# Editing an antibody Fv against a phage connector protein

The target was the phage gp6-like head-tail connector protein from Eubacteriales.

Target sequence: MRTIKELEDLLDWTNNEEYQDLMRRKRIYLSAPDIDTYTELQALALAIYSDAKFAFSCNDITLEELHSVQEHILSGLWRYHE

Starting Fv, with each chain numbered sequentially: VH: QVQLQQSGAELVRPGTSVKVSCKASGYTSTSLRAEWIKQRPGQGLEWIGVINPSNDNINYNEKFRVKATLTADKSSSTAYMQLSSLTSDDSAVYFCARKKMIYWGQGTLVTVSA VL: DIVMTQAAPSVPVTPGESVSISCRSSKSVLFDINLNRLFWFLQRPGQSPQVLIYRASRRASGVPDRFSGSGSGTAFTLRISRVEAEDVGVYYCMQMLQKPFTFGSGTRLEIK

Predicted complex (target, then binder):
């Protein structure tokens, strides 16, 4: 199973501005949550995660790798935390 | 900086084969996924297929299934496309592209002439 | 196969004006909720194609904001505001939802 760093590169996320913005802003949000930021970040995370779902449908990544990426992207964003 | 360098122009006879190469440099990823595209002179673009050596996945446009054979060499970061049984319809510029069409090679002109 | 149709083979434009280029697909290219697998490329004379727009509406890095994409599903538009001489070339739409990936026939932008 490839690492998250290898999967980021395979999915072309290493230089993707939206992905890098998500991951930076998510770290800040988790330290000081608010509902407007949560809503924006969850929508962005789901849009970026759709690339991984597409790669899985094309057999470019495995189910285990899809699950690993899902946790990486969506942990802390499944529901709002106060 | 990522750069895709393709092999040089080919002038070949009908019925022969040609092998076009595409070497990546400045590439920090282990991914060798490469797409191939055909463009006849003054014409549009046709997707030939894709090779992903990391999972041995190769997909061809059925139009090119018999014509093209995609291979890759992981150690040299080089993708190859072999075109067989060449005819005048195969005269075109052939591009390689990587990272889902973000990076393109300069193109390789193949001219099939009797 | 998904057929990509660009009805206009060429579009004449006066520099400084805006222009729109249309693309239609024979099937929806929307994946999941909002991921349109639709790309726009520019091929300048003698050059390789260059990506302008991905996901139907997202500009690639380094692409000026006078280029914008819109549409979803089966109908898409590339808009170029304040056209400049460097914008001359052939514009292709391409779907990357379903293999074989397919391009539109191209629309040539010409200065009148």
């Amino acid at each position: 199973m490839r690492t998250i760093k290898e999967l980021e590169d395979l999915l072309d996320w290493t230089n993707n501005e939206e992905y890098q913005d998500l991951m930076r802003r998510k770290r800040i949000y988790l330290s000081a949550p608010d509902i407007d930021t949560y809503t924006e970040l969850q929508a962005l995370a789901l849009a970026i995660y759709s690339d991984a779902k597409f790669a899985f449908s094309c057999n470019d990544i495995t189910l285990e790798e899809l699950h690993s990426v899902q946790e990486h992207i969506l942990s802390g964003l499944w529901r709002y935390h106060e | 900086q990522v750069q895709l360098q393709q092999s040089g122009a080919e002038l070949v006879r009908p019925g022969t084969s040609v092998k076009v190469s595409c070497k990546a440099s400045g590439y920090t990823s282990t991914s060798l996924r490469a797409e191939w595209i055909k463009q006849r002179p003054g014409q549009g673009l046709e997707w030939i297929g894709v090779i992903n050596p990391s999972n041995d996945n190769i997909n061809y446009n059925e139009k090119f299934r018999v014509k093209a054979t995609l291979t890759a060499d992981k150690s040299s970061s080089t993708a190859y496309m072999q075109l067989s049984s060449l005819t005048s319809d195969d005269s075109a510029v052939y591009f390689c592209a990587r990272k889902k069409m973000i990076y393109w090679g300069q193109g390789t002109l193949v001219t099939v002439s009797a | 196969d998904i057929v990509m149709t660009q009805a206009a083979p060429s579009v004449p434009v006066t520099p400084g004006e805006s222009v729109s280029i249309s693309c239609r697909s024979s099937k929806s290219v929307l994946f999941d909720i909002n991921l349109n697998r639709l790309f726009w490329f520019l091929q300048r004379p003698g050059q390789s194609p260059q990506v302008l727009i991905y996901r139907a509406s997202r500009r690639a890095s380094g692409v000026p904001d006078r280029f914008s994409g819109s549409g979803s599903g089966t109908a898409f538009t590339l808009r170029i505001s304040r056209v400049e001489a460097e914008d001359v070339g052939v514009y292709y739409c391409m779907q990357m939802l379903q293999k074989p990936f397919t391009f539109g026939s191209g629309t040539r932008l010409e200065i009148k």

Nothing was measured in a lab, so every structure and outcome here is a computed prediction.

## VH CDR2 and VL CDR1

The first mutant paired VH S54Y with VL L35T, and its predicted engagement with the target intensified. VH Ser54 had only grazed the target's Arg2, whereas tyrosine lay against it. VL Leu35 had rested on the target's Ser50; threonine kept that contact, added a hydrogen bond to it and reached Ala47. Either edit could have been responsible, and both went forward in the parent, the best design so far.

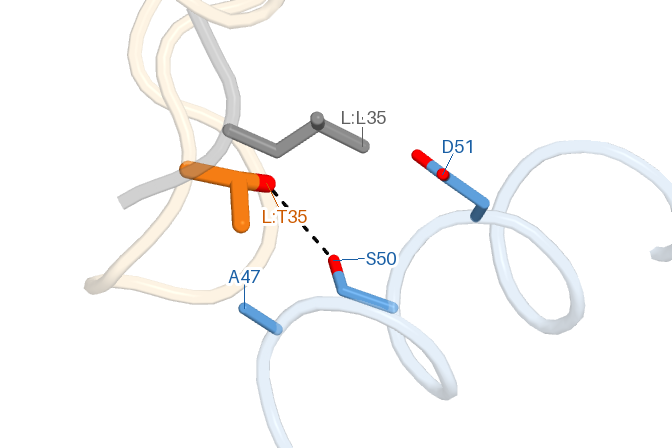
VL L35T is shown near Ala47, Ser50 and Asp51, with the old side chain gray, the new one orange and the target's residues blue. Throughout, dashed lines are the polar contacts of just the one model drawn; the text counts only contacts that most of the models share.

As for VH Y54D, the binder ended up with better predicted binding. The ring's packing against the target's Arg2 gave way to a glancing contact, which hardly explained the gain, although a negative charge near an arginine may have helped. This mutant became the parent.

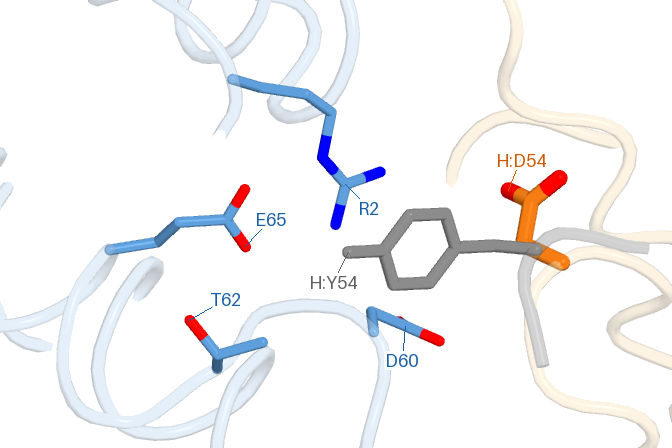
VH Y54D is shown with the target's Arg2, Asp60, Thr62 and Glu65.

## VH CDR3 and the VL loops

Under VH Y103N, the predicted affinity scarcely moved. This CDR3 tyrosine had only brushed the target's Asp12, and asparagine made no lasting contact. Some contacts elsewhere lapsed, including VH Ile102 against Asp12, at no evident cost. The parent stayed.

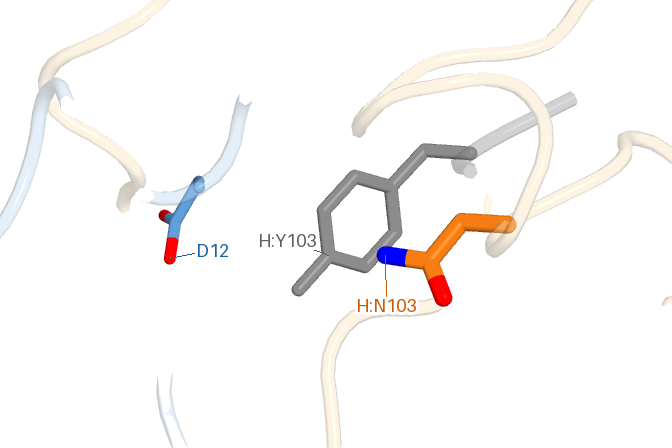
VH Y103N is shown beside the target's Asp12.

The VL R55E mutant, set against the parent, was predicted to be a far weaker binder. In CDR2, Arg55 had formed salt bridges with the target's Glu18 and Asp51 and leaned on Ala47. With glutamate there, the complex could not be modelled reliably. Placing a negative charge between these carboxylates probably turned attraction into repulsion.

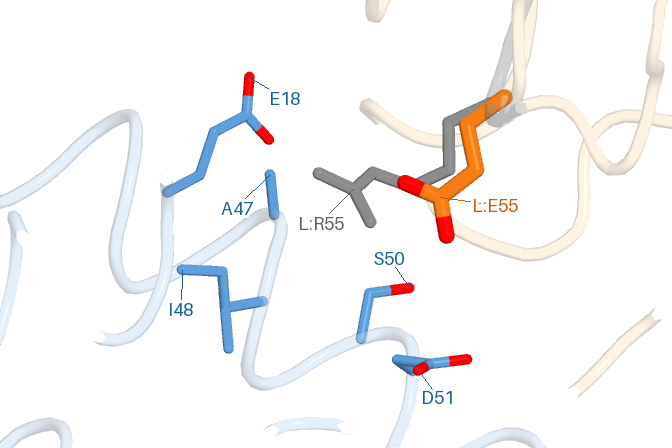
VL R55E is shown with the target's Glu18, Ala47, Ile48, Ser50 and Asp51.

Under VL D32L and VL L97W together, predicted binding was far worse. Asp32 in CDR1 had paired with the target's Lys53 and sat against Ser50, while Leu97 in CDR3 had just skimmed the target's Phe54. No dependable arrangement emerged for the mutant. The lost charge, the added bulk or both might have been the cause.

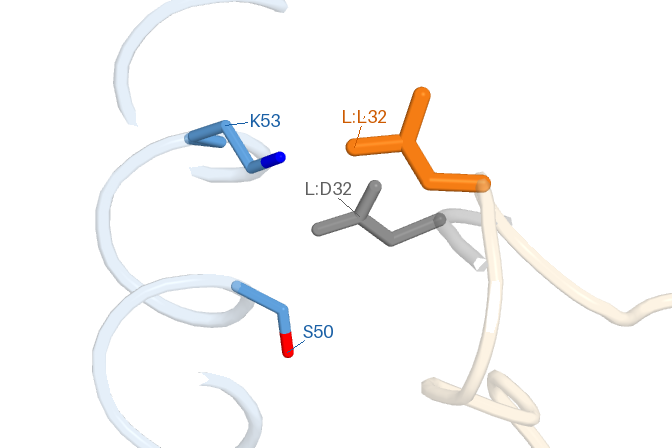
VL D32L is shown laid onto the parent's pose, near the target's Ser50 and Lys53.

With VH I102E and VL Y54I, modelled engagement with the target faded. VH Ile102 had rested against the target's Asp12, but glutamate merely brushed Asn16. VL Tyr54, a framework residue, had hydrogen-bonded to the target's Asn16 and Glu18 and lain along Glu18, which isoleucine hardly reached. The VH Lys99 hydrogen bond to the Asp9 backbone also went. The two edits' effects could not be separated, and neither was kept.

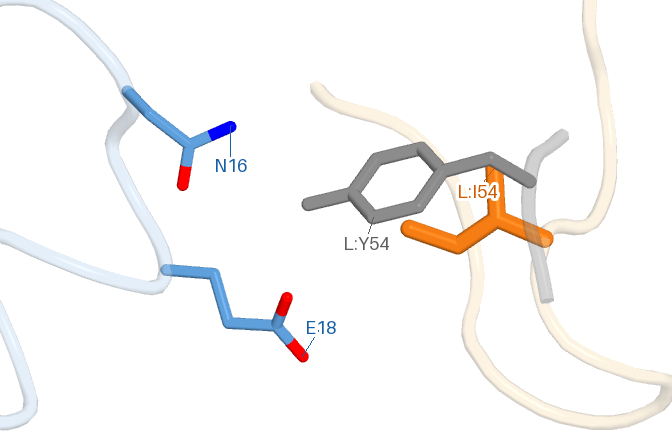
VL Y54I is shown with the target's Asn16 and Glu18.

As for VL L97T, the binder was expected to bind about as well as before. Leucine's faint touch on the target's Phe54 disappeared, while VH Lys100 and VL Met96 settled against that ring. Leu97 therefore seemed to contribute little, and the parent stayed.

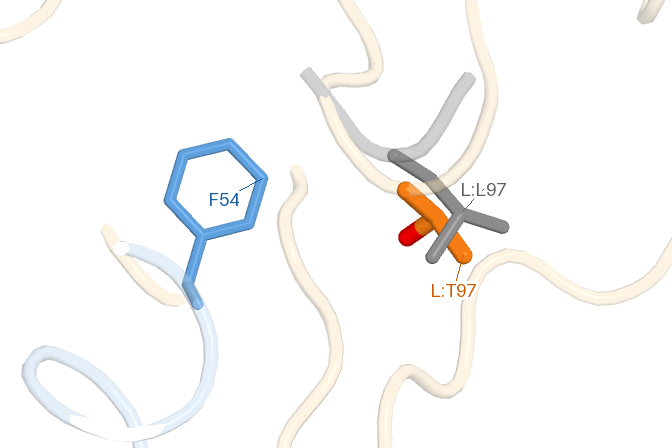
VL L97T is shown near the target's Phe54.

## VL against Glu18 and the Asp51 helix

Under VL Y54R, the predicted affinity moved downward. A positive charge might have seemed suited to this acidic patch, but arginine only grazed the target's Asn16 and Asp51. It replaced neither the tyrosine's hydrogen bonds nor its packing along Glu18.

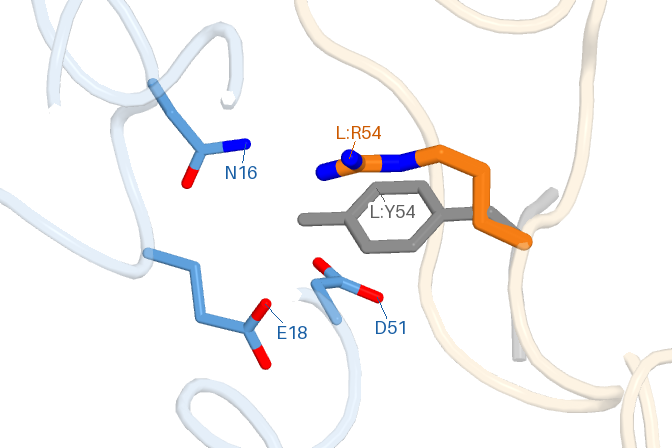
VL Y54R is shown with the target's Asn16, Glu18 and Asp51.

The VL Y54W mutant, compared with the parent, was a weaker binder in the prediction. Tryptophan lay against the target's Asn16, but the hydrogen bonds to Asn16 and Glu18 were gone. Contacts shifted elsewhere too: VH Lys99 gained a salt bridge to Asp12, for example, while VL Thr35 left Ala47. An aromatic ring alone was apparently not enough.

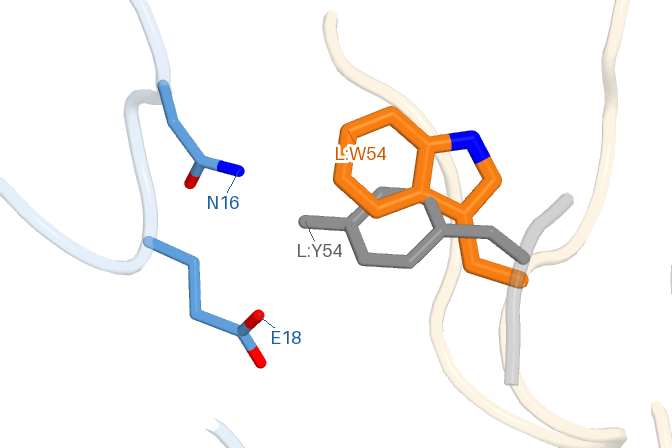
VL Y54W is shown beside the target's Asn16 and Glu18.

Under VL R37N, binding was computed to be far worse. This CDR1 arginine had done double duty, forming a salt bridge with the target's Asp51 and lying against Phe54. The mutant yielded no trustworthy model of the complex. Asparagine, short and neutral, presumably could do neither job.

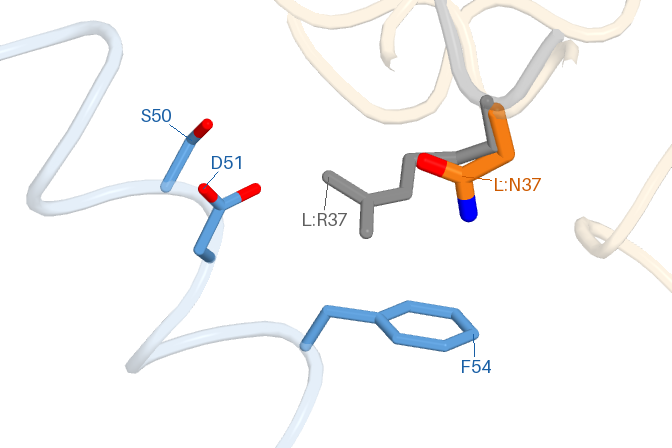
VL R37N is shown laid onto the parent's pose, with the target's Ser50, Asp51 and Phe54.

The VL R55N mutant's engagement with the target likely weakened. Asparagine managed a hydrogen bond to the target's Asp51, but gave up arginine's salt bridges and its contact with Ala47. Farther away, VH Asn57 lost its bond to the Cys58 backbone. A neutral residue here cost less than glutamate had, consistent with a site that favored positive charge.

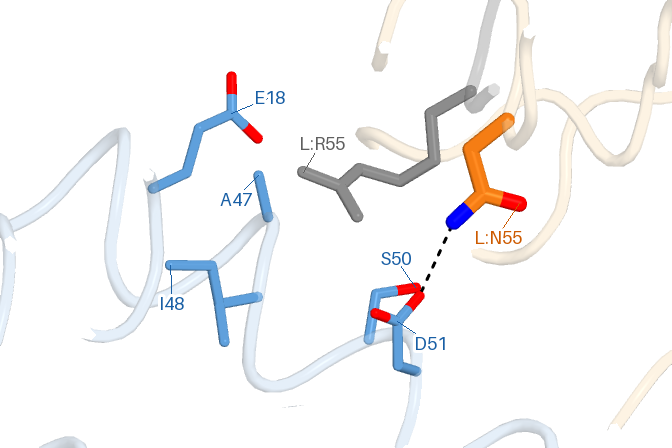
VL R55N is shown with the target's Glu18, Ala47, Ile48, Ser50 and Asp51.

As for VL Y54Q, the binder ended up binding worse in the model. Glutamine could in principle form hydrogen bonds, yet it held no steady contact with the target, and neighboring VL Arg55 slipped off Ala47. Taken with the other substitutions, this suggested that tyrosine worked by combining a flat ring with a well-placed hydroxyl.

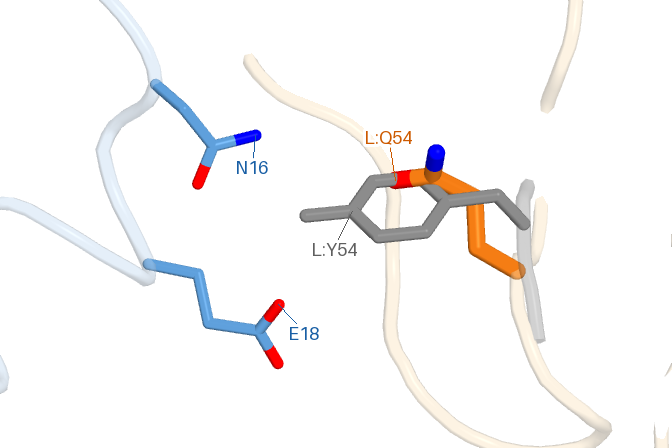
VL Y54Q is shown near the target's Asn16 and Glu18.

Under VL F31V, the expected affinity dropped. The CDR1 phenylalanine had covered the target's Lys53 and Phe54, whereas the smaller valine only skimmed Ser50. VL Asp32 and Arg37 found new hydrogen bonds to Ser50, but Arg37 lost its salt bridge to Asp51, and VL Tyr54 its bond to Asn16. The large ring may have helped keep its neighbors in position. The parent was still the VH Y54D mutant.

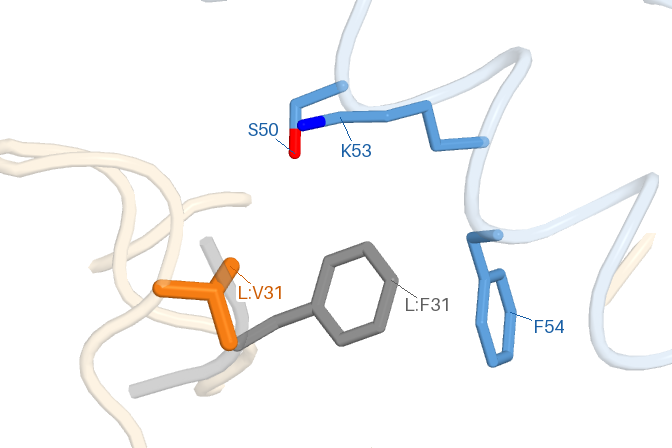
VL F31V is shown with the target's Ser50, Lys53 and Phe54.

## VH CDR3 against Asp12 and Asp60

The VH I102K mutant, set against the parent, was predicted to be a roughly equivalent binder. Lysine rested against the target's Asp12 as isoleucine had, and added a salt bridge to it. The new pairing brought no clear benefit, perhaps because it only repaid the cost of pulling charged groups away from water. The edit was not kept.

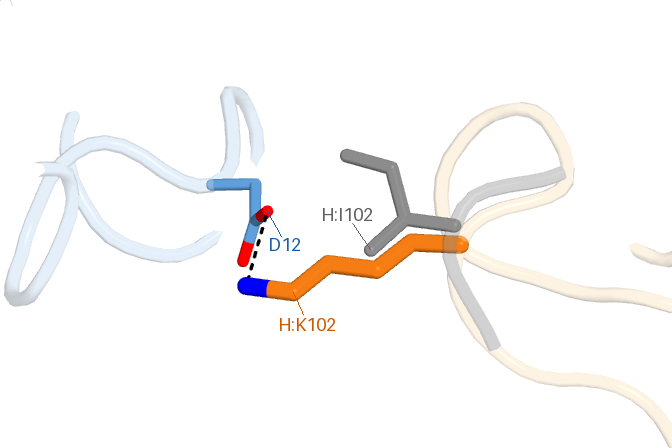
VH I102K is shown beside the target's Asp12.

Under VH K100Y, predicted binding was far better. Lysine's salt bridge to the target's Asp60 became a hydrogen bond from tyrosine. VH Tyr103 now lay against the target's Asp12 and hydrogen-bonded to it, while VH Ile102 withdrew, and VL Met96 met the target's Phe54. The rigid ring may have seated CDR3 better while still offering Asp60 a partner. This edit was kept.

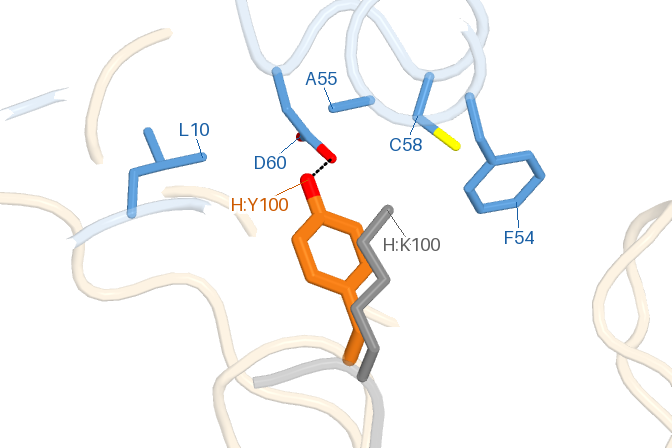
VH K100Y is shown with the target's Leu10, Phe54, Ala55, Cys58 and Asp60.

## The whole interface

That mutant was the best overall, with a confidently modelled interface and far better predicted binding than the start. It carried VH S54D, reached by way of tyrosine, along with VH K100Y and VL L35T. In this model, VH Asp54 formed a salt bridge with the target's Arg2.

Final sequence: VH: QVQLQQSGAELVRPGTSVKVSCKASGYTSTSLRAEWIKQRPGQGLEWIGVINPDNDNINYNEKFRVKATLTADKSSSTAYMQLSSLTSDDSAVYFCARKYMIYWGQGTLVTVSA VL: DIVMTQAAPSVPVTPGESVSISCRSSKSVLFDINTNRLFWFLQRPGQSPQVLIYRASRRASGVPDRFSGSGSGTAFTLRISRVEAEDVGVYYCMQMLQKPFTFGSGTRLEIK

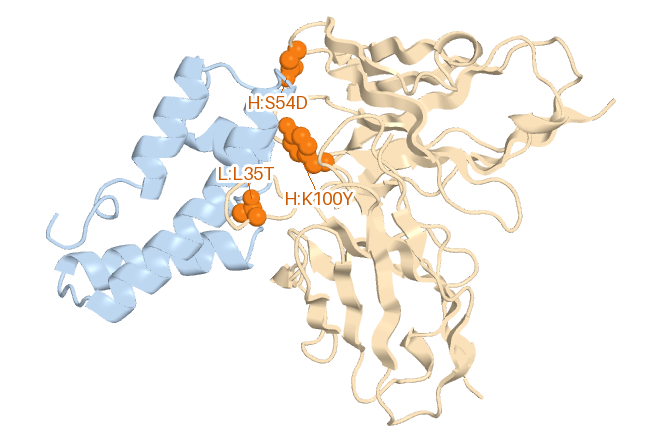
The final complex is shown with the target pale blue, the binder pale orange and the side chains that differ from the start as orange spheres.

So what did this target want? On VL, the predictions favored long, positive side chains at its acidic patch: Arg37 facing Asp51, and Arg55 between Asp51 and Glu18. They also favored aromatic residues for particular jobs, with VL Phe31 covering the target's Lys53 and Phe54, and VL Tyr54 bonding to Asn16 and Glu18. VL Asp32 opposite Lys53 and Thr35 beside Ser50 looked well matched, though neither was tested alone.

On VH, the predictions favored aspartate over tyrosine at position 54, near the target's Arg2, and strongly favored tyrosine over lysine at position 100, facing Asp60. VH positions 102 and 103 and VL position 97 each tolerated a change in the parent of the time, although VH Tyr103 later took a larger part in the interface.

The predictions argued against neutralizing VL Arg37 or Arg55, reversing the charge at VL position 55, shrinking VL Phe31 or replacing VL Tyr54. Nor did they reward positive charge everywhere: even on this acidic surface, they favored it only where shape and reach also appeared to fit.